# A nanobody against a Treponema helix-turn-helix protein

The target is a helix-turn-helix domain protein from Treponema.

Target sequence: MAEVKENLFAGRVKKLMKENRFSQKELCEICGITEASFSRYMTQGSLPRTNVLANLANALHTTSDYLMGLETHYSYDQLEILLASSKDNLSLNQKKKLVDILMDEYKTAQSQ

Starting nanobody (VHH): EVQLVESGGGLVQAGGSLRLSCVASGITDGLNNMAWYRQPPGNERDWVATILGERLAYADSVKGRFTVSRDNAKNTLYLQMNSLEPEDTATYYCWDRSRDIWGQGTLVTVSS

Modelled complex:
Amino acid sequence: MAEVKENLFAGRVKKLMKENRFSQKELCEICGITEASFSRYMTQGSLPRTNVLANLANALHTTSDYLMGLETHYSYDQLEILLASSKDNLSLNQKKKLVDILMDEYKTAQSQ
Amino acid sequence: EVQLVESGGGLVQAGGSLRLSCVASGITDGLNNMAWYRQPPGNERDWVATILGERLAYADSVKGRFTVSRDNAKNTLYLQMNSLEPEDTATYYCWDRSRDIWGQGTLVTVSS
């Protein structure tokens, strides 16, 4: 089997750093890791330990599963529970953004 | 629109203290993802400190001397700078990372 050269962790972290506007130094300090360790994760394909992975996911506004390259599937029931438990902590603008996202997907599905 | 205005800079002798303020206008959901940067004369802008939710992080050069904090009721981010050294001389900027908005800067000069 040919070795997979794609490092999904590194690619996803690089993308999220750009989207969240983190430099490497800053992200490492907020996550409690050295730049040397971070560089190793980004170049050598090994994943960080669970606590580091969770810290990175939190800082980058994502999940550990996503960073590990695992496909994340949420059933309707799971999403409903997460939304219900979180809704009182959302601003009106955040709620509007979520509604807009869903409406755009609905309109796309209707045209297919 | 969101605007950031820094204040509190000035001339101070080595060993002294200053407190910088960054007043944000147009923010209604709190100062949850903010940073302080500084630009020494003739040099590039360097990271100083970050506040992300409840997490605080500092550049090695300022750890133990600088403290970042916020007052969400006043929409104000603070940087308390103690034990100032001539190397701390710079224009200090606050940054709203989420919105990619910078303040105009406030000049801090530390004389020996």
């Amino acid at each position: 089997m040919a070795e997979v050269k794609e490092n999904l962790f590194a690619g996803r972290v690089k993308k999220l750093m750009k989207e969240n506007r983190f430099s490497q130094k800053e992200l490492c300090e907020i996550c409690g890791i050295t730049e040397a360790s971070f560089s190793r994760y980004m170049t050598q394909g090994s994943l960080p330990r669970t606590n580091v992975l969770a810290n990175l996911a939190n800082a980058l506004h994502t999940t550990s599963d996503y960073l590990m390259g695992l496909e994340t599937h949420y059933s309707y029931d799971q999403l409903e529970i997460l939304l219900a438990s979180s809704k009182d902590n959302l601003s009106l603008n955040q709620k509007k953004k979520l509604v807009d996202i869903l409406m755009d997907e609905y309109k796309t599905a209707q045209s297919q | 629109e969101v605007q950031l205005v820094e204040s509190g800079g000035g001339l101070v002798q080595a060993g002294g203290s200053l407190r910088l303020s960054c007043v944000a206008s147009g923010i209604t959901d709190g100062l949850n993802n903010m940073a302080w940067y500084r630009q020494p004369p003739g040099n590039e802008r360097d990271w100083v400190a970050t506040i992300l939710g409840e997490r605080l992080a500092y550049a090695d050069s300022v750890k133990g001397r600088f403290t970042v904090s916020r007052d969400n009721a006043k929409n104000t981010l603070y940087l308390q700078m103690n034990s100032l050294e001539p190397e701390d001389t710079a224009t200090y900027y606050c940054w709203d990372r989420s919105r990619d908005i910078w303040g105009q800067g406030t000049l801090v000069t530390v004389s020996s």

Residues are numbered sequentially along each chain, not by an antibody scheme. All structures here are predictions, and every effect is computed from the modelled interface rather than measured.

The starting design lays its framework and CDR2 against a target helix. Binder Tyr37 and Thr50 hydrogen-bond to target Glu26, binder Lys63 pairs with target Glu29, and binder Leu52, Arg55 and Ala57 gather around target Ile30. CDR3 meets the target's Arg21 loop through Trp95, Arg97, Ser98 and Asp100. Each design makes its swaps in the best binder so far, called the template.

## CDR2 and the flanking loops

Design 1 combines A57L, R99W and D100W. In the template, Ala57 rests against target Glu29 and Ile30, Arg99 has no lasting contact, and Asp100 forms a salt bridge with target Arg21. The set is predicted to be strongly deleterious. No reliable pose emerges, perhaps because of the added bulk, the missing charge pair or both.

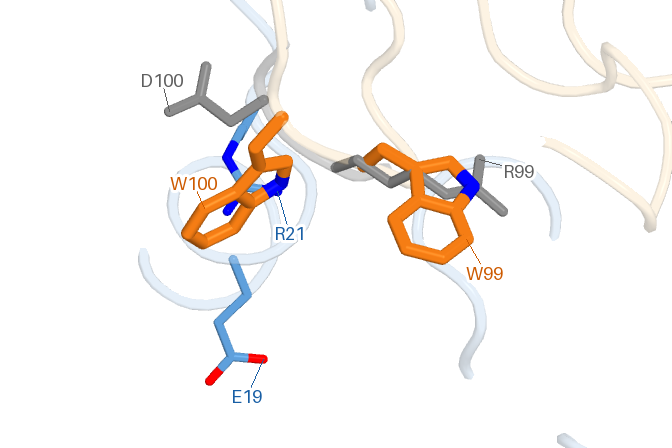
D100W and R99W are laid onto the template's pose near target Glu19 and Arg21, with old side chains gray, new ones orange and target residues blue. Dashes in these pictures mark polar contacts in a single prediction; the text counts only contacts that most of the models share.

Design 2 makes R55I and L56S. Arg55 lies against target Ile30 and Asn55, hydrogen-bonding to both, while Leu56 only grazes Ile30. The predicted effect is neutral, and the template stays. Ile55 still meets target Ile30, but the pose shifts and binder Tyr37 loses its bond to target Glu26. The arginine's hydrogen bonds appear dispensable.

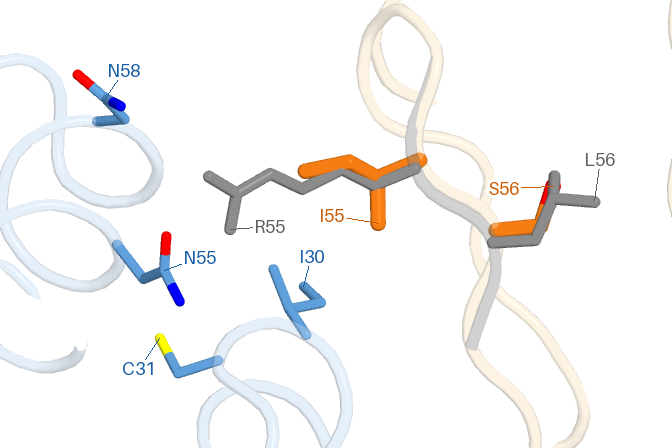
R55I and L56S are shown with target Ile30, Cys31, Asn55 and Asn58.

Design 3 changes the same two residues beside target Ile30, with R55K and L56Y, and adds S98R where Ser98 bonds through its backbone to target Arg21. This is predicted to be beneficial and becomes the template. Lys55 only brushes target Ile30 and Asn55, and Tyr56 finds no steady partner. Arg98 keeps the backbone bond but sits near the like charge of target Lys97. These contacts do not explain the gain.

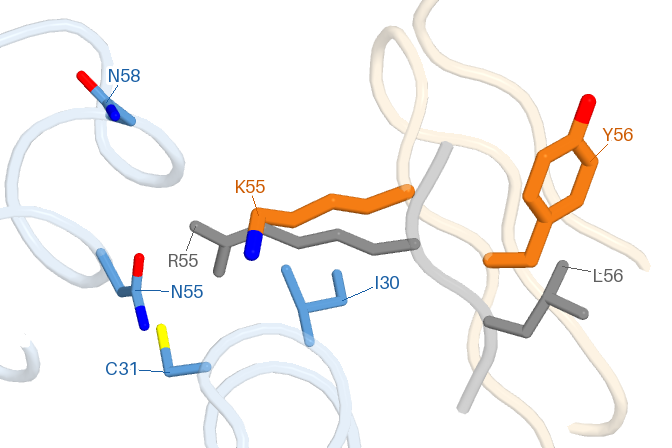
R55K and L56Y appear beside target Ile30, Cys31, Asn55 and Asn58.

Design 4 carries T28Y, D29Y and A57K. Binder Thr28 grazes target Asn93, binder Asp29 leans on target Gln94, and Ala57 sits against target Glu29 and Ile30. The swaps are predicted to be highly deleterious, leaving the binder without a dependable placement. Position 57 may lack room for a long side chain, as design 1 also hints, but the tyrosines could equally be responsible.

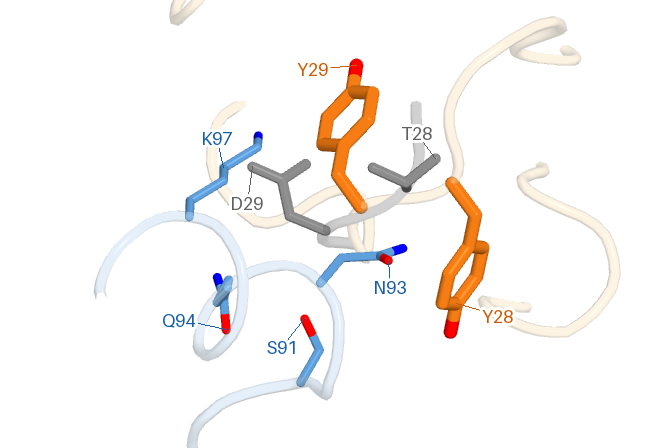
D29Y and T28Y are laid onto the template's pose near target Ser91, Asn93, Gln94 and Lys97.

Design 5 applies R98Q and D100G to two residues that hold target Arg21, Arg98 by its backbone and Asp100 by a salt bridge. The prediction is strongly deleterious, with no convincing pose. Glutamine could still make a backbone bond, so the likelier cause is the glycine, which removes the carboxylate and may loosen CDR3.

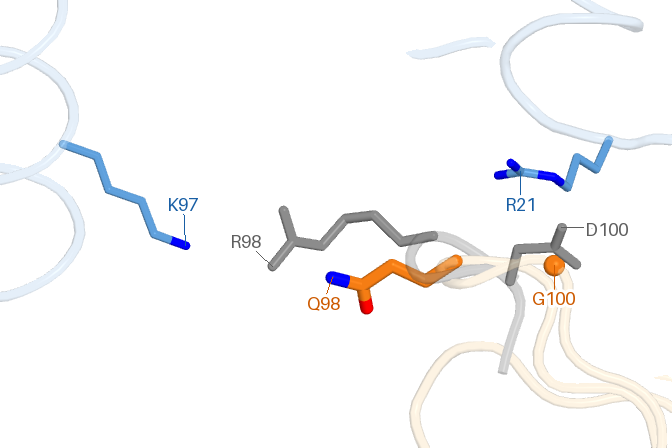
R98Q and D100G are shown with target Arg21 and Lys97.

## CDR1 at target Glu26 and His61

Design 6 introduces N33D and A35K. Asn33 scarcely reaches target His61, and Ala35 makes only glancing contact with target Glu26. The pair is predicted to be beneficial and is carried forward. Asp33 now hydrogen-bonds to His61, while Lys35 forms a salt bridge with Glu26, lies along target Phe22 and bonds to the backbone of target Asn20 and Arg21. Lysine plausibly suits this site because its hydrocarbon stem can cover a ring while its amine reaches both an acid and backbone carbonyls.

The pose also shifts, taking binder Asp60 away from the like charge of target Glu29 and into a salt bridge with target Lys25. Both swaps and the shift may contribute.

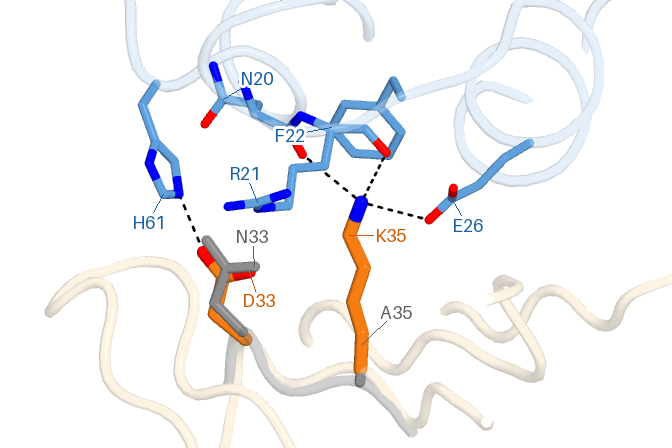
A35K and N33D are shown with target Asn20, Arg21, Phe22, Glu26 and His61, with the old binder laid onto the new pose.

Design 7 makes D33Y, K35H and Y56I. Asp33 holds target His61, Lys35 links target Glu26 to the neighboring loop, and Tyr56 skims target Glu29 and Ile30. Together the swaps are predicted to be severely deleterious, and the complex cannot be modelled with confidence. Histidine, shorter and mostly uncharged, probably cannot replace the lysine, though the other swaps may add to the loss.

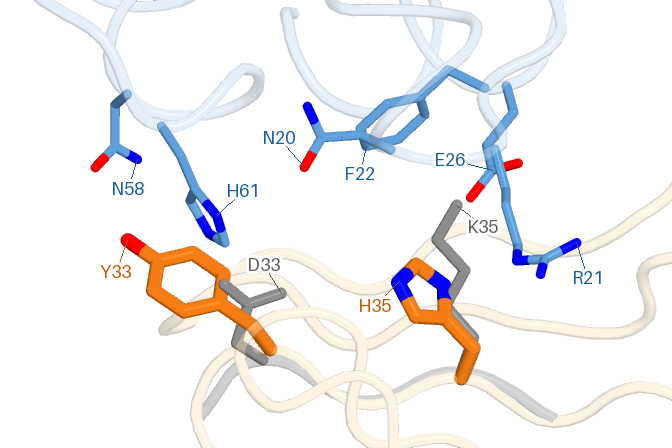
K35H and D33Y are laid onto the template's pose among target Asn20, Arg21, Phe22, Glu26, Asn58 and His61.

Design 8 pairs D33P with L52I. Asp33 bonds to target His61, and Leu52 covers target Ile30 and Ala59. The result is predicted to be neutral, so neither is kept. Pro33 hardly contacts His61, while Ile52 retains both partners and adds target Phe22, which binder Lys35 and Arg97 release. CDR1 also gains contacts with target Asn89. The His61 bond may be worth little, or these gains may offset its loss.

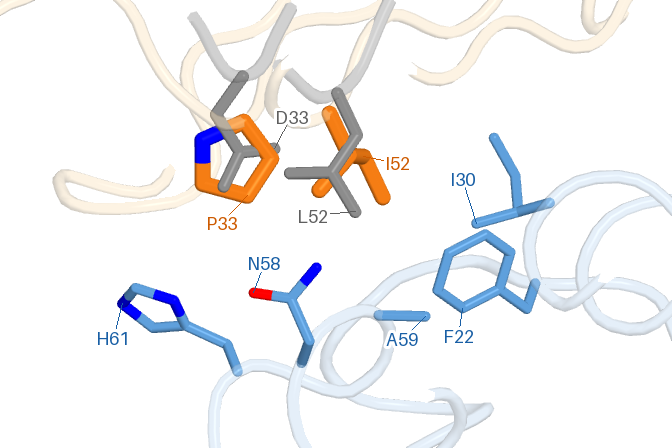
L52I and D33P appear with target Phe22, Ile30, Asn58, Ala59 and His61.

## CDR3 between target Arg21 and Lys97

Design 9 combines D29E and R97Q. Binder Asp29 lightly touches target Asn89. Binder Arg97 sits among target Asn20, Phe22 and His61, bonding to Asn20, His61 and the backbone of Ala59. A beneficial effect is predicted, and both swaps enter the template.

Binder Glu29 has no stable contact, and Gln97 keeps the arginine's contacts except the His61 hydrogen bond. Meanwhile binder Asp33 settles against target His61, and binder Asp100 regains the salt bridge with target Arg21 seen in earlier templates. A smaller, uncharged residue at 97 may let its neighbors seat better, although the swap is not tested alone.

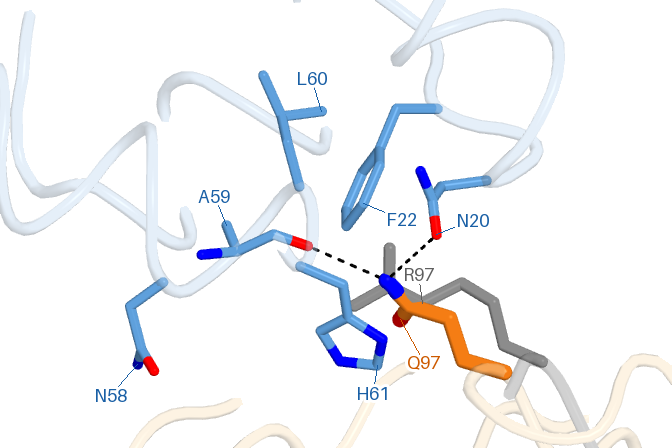
R97Q is shown with target Asn20, Phe22, Asn58, Ala59, Leu60 and His61.

Design 10 makes A57T, Q97R and D100N. Ala57 meets target Glu29 and Ile30, and Gln97 lies among target Asn20, Phe22 and His61. Asp100 now pairs with both target Arg21 and Lys97 and bonds through its backbone to target Asn93. The design is predicted to be strongly deleterious. Thr57 and Arg97 keep their positions' partners, but Asn100 disengages from the target. Since asparagine is close to aspartate in size, the lost charge is a likely contributor.

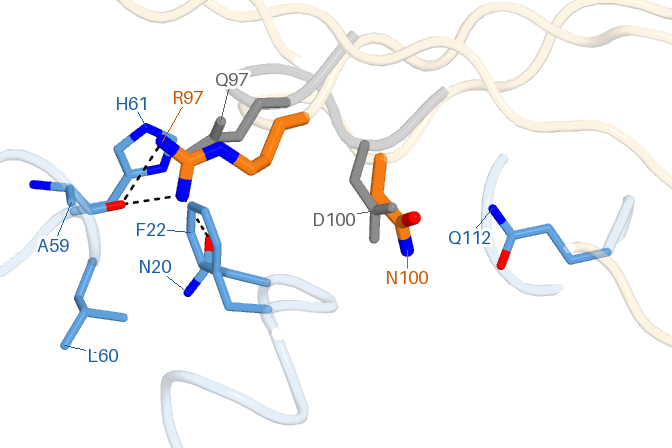
Q97R and D100N appear with target Asn20, Phe22, Ala59, Leu60, His61 and Gln112, with the old binder laid onto the new pose.

Design 11 brings together K35A, K55Q and D100N. Lys35 pairs with target Glu26, Lys55 contacts target Ile30 and Asn55, and Asp100 bridges target Arg21 and Lys97. A large deleterious effect is predicted, and no trustworthy pose remains. Removing salt bridges at two sites is a plausible cause, but the swaps' shares cannot be separated.

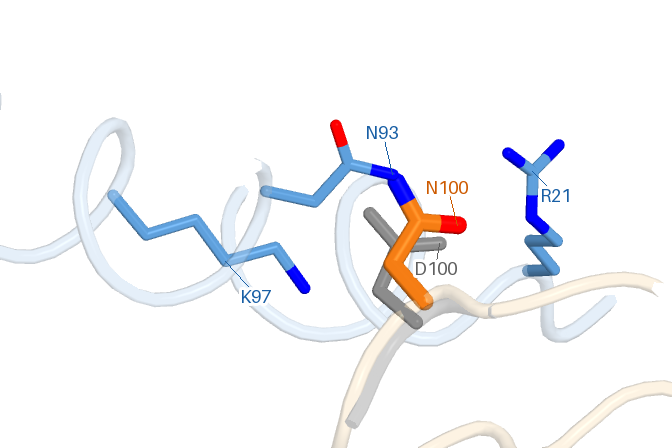
D100N is laid onto the template's pose beside target Arg21, Asn93 and Lys97.

Design 12 carries W95V and R98W. Trp95 presses against target Asn20 and Arg21, and the backbone of Arg98 bonds to target Gln94. The pair is predicted to be highly deleterious. Trp98 keeps that bond and reaches target His61, but Val95 falls out of contact and binder Lys35 loses its bond to the target's Arg21 backbone. The broad ring at 95 probably supports this loop in a way valine cannot.

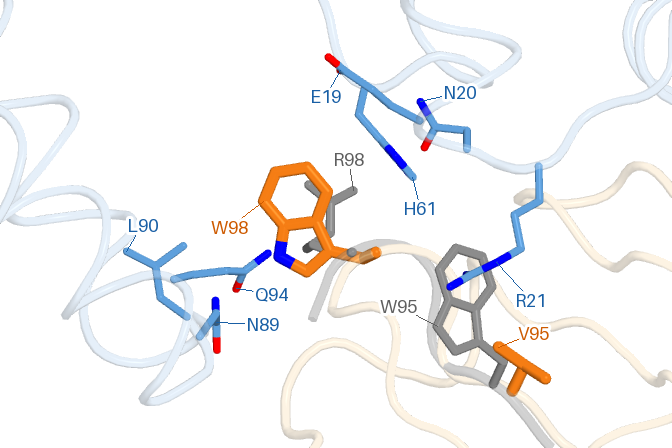
R98W and W95V are shown with target Glu19, Asn20, Arg21, His61, Asn89, Leu90 and Gln94.

## The polar contacts around target Phe22

Design 13 makes D33Y and Y56F. Asp33 touches and hydrogen-bonds to target His61, while Tyr56 skims target Glu29 and Ile30. This is predicted to be deleterious. Phe56 sits much as tyrosine does, but Tyr33 bonds to target Asn58 instead, and binder Gln97 also loses contact with His61. Because design 8 tolerates losing the His61 bond, tyrosine's bulk seems the better explanation.

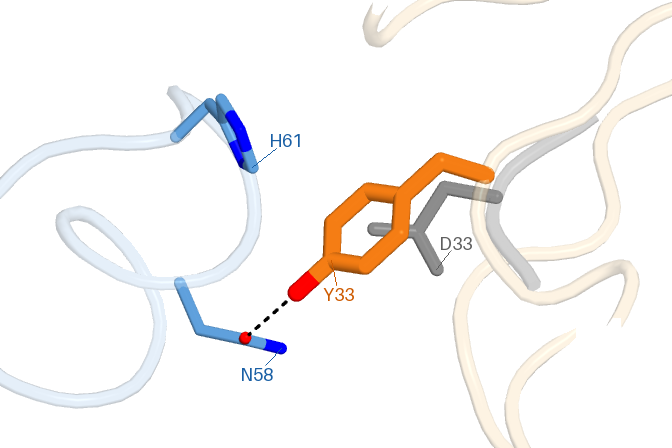
D33Y appears with target Asn58 and His61.

Design 14 restores two starting residues through E29D and K35A. Binder Glu29 has no regular partner, whereas Lys35 engages target Asn20, Arg21, Phe22 and Glu26. The reversal is predicted to be severely deleterious and yields no credible pose. With E29D so conservative, losing the lysine is the probable cause. The early templates dock with Ala35, so this dependence seems specific to the later sequence and pose.

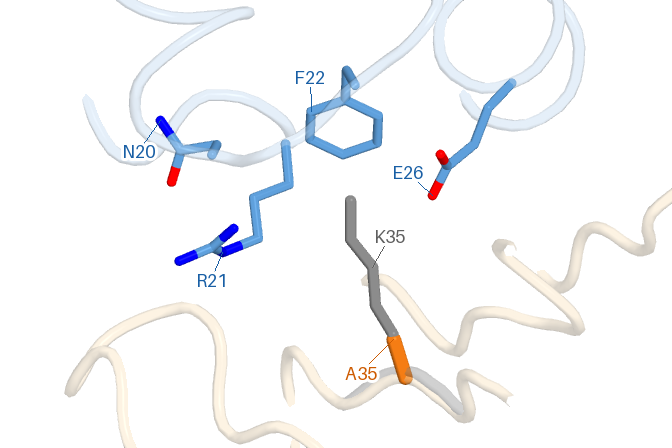
K35A is laid onto the template's pose near target Asn20, Arg21, Phe22 and Glu26.

Design 15 combines D33S and T50D. Asp33 holds target His61, and Thr50 hydrogen-bonds to target Glu26 while touching target Ile30. The predicted effect is strongly deleterious. Ser33 preserves the His61 bond, but Asp50 puts a negative charge against Glu26, and binder Asp100 loses its salt bridge with target Arg21. Repulsion between the two acids is the likeliest reason.

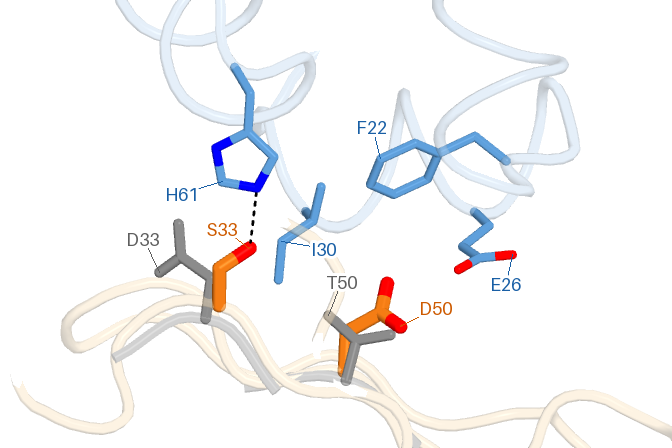
T50D and D33S are shown with target Phe22, Glu26, Ile30 and His61.

Design 16 makes Q97N and D100Q. Gln97 spans target Asn20, Phe22, Ala59 and His61, and Asp100 engages target Arg21, Asn93 and Lys97. These swaps are predicted to be highly deleterious. Asn97 reaches only Asn20, and Gln100 trades the salt bridges for a bond to the backbone of target Glu19. Shorter reach at one position and lost charge at the other may both count.

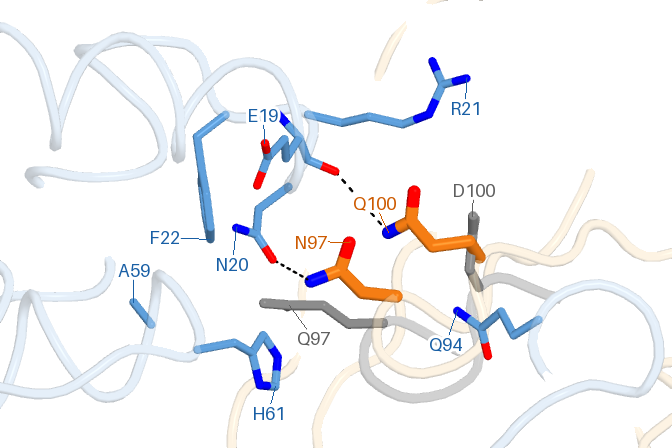
Q97N and D100Q appear with target Glu19, Asn20, Arg21, Phe22, Ala59, His61 and Gln94.

## The whole interface

The best overall is design 9, which carries D29E, N33D, A35K, R55K, L56Y, R97Q and S98R. Together these are predicted to be strongly beneficial relative to the start, and the interface is modelled with confidence.

Final sequence: EVQLVESGGGLVQAGGSLRLSCVASGITEGLNDMKWYRQPPGNERDWVATILGEKYAYADSVKGRFTVSRDNAKNTLYLQMNSLEPEDTATYYCWDQRRDIWGQGTLVTVSS

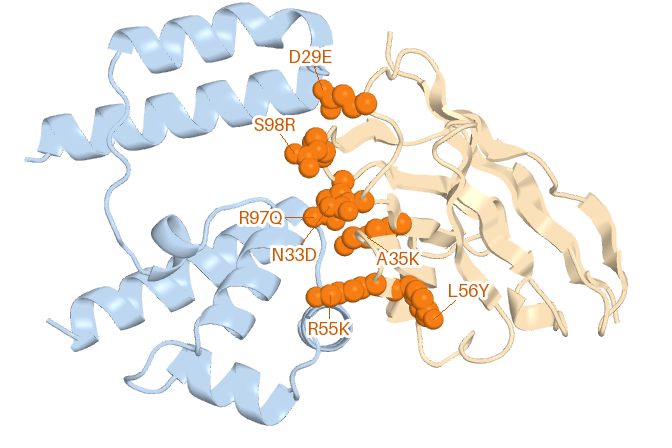
The final complex shows the target in pale blue and the binder in pale orange, with side chains that differ from the start as orange spheres.

The predictions favor two charged anchors on the binder: lysine at 35, joining target Glu26 to the Asn20 and Arg21 backbone, and aspartate at 100, between target Arg21 and Lys97. Around them they favor a large aromatic at 95, glutamine's reach at 97, a compact residue at 33 and an uncharged hydrogen-bond donor at 50. Leucine or isoleucine at 52 and alanine at 57 cover target Ile30, while framework Asp60 and Lys63, never varied, pair with target Lys25 and Glu29. Binder positions 55 and 56 look more permissive.

The predictions disfavor removing either anchor's charge, placing an acid beside target Glu26, shortening binder Trp95 or Gln97, and adding bulk at binder positions 33 or 57. Every design changes several residues at once, so each of these preferences remains an inference.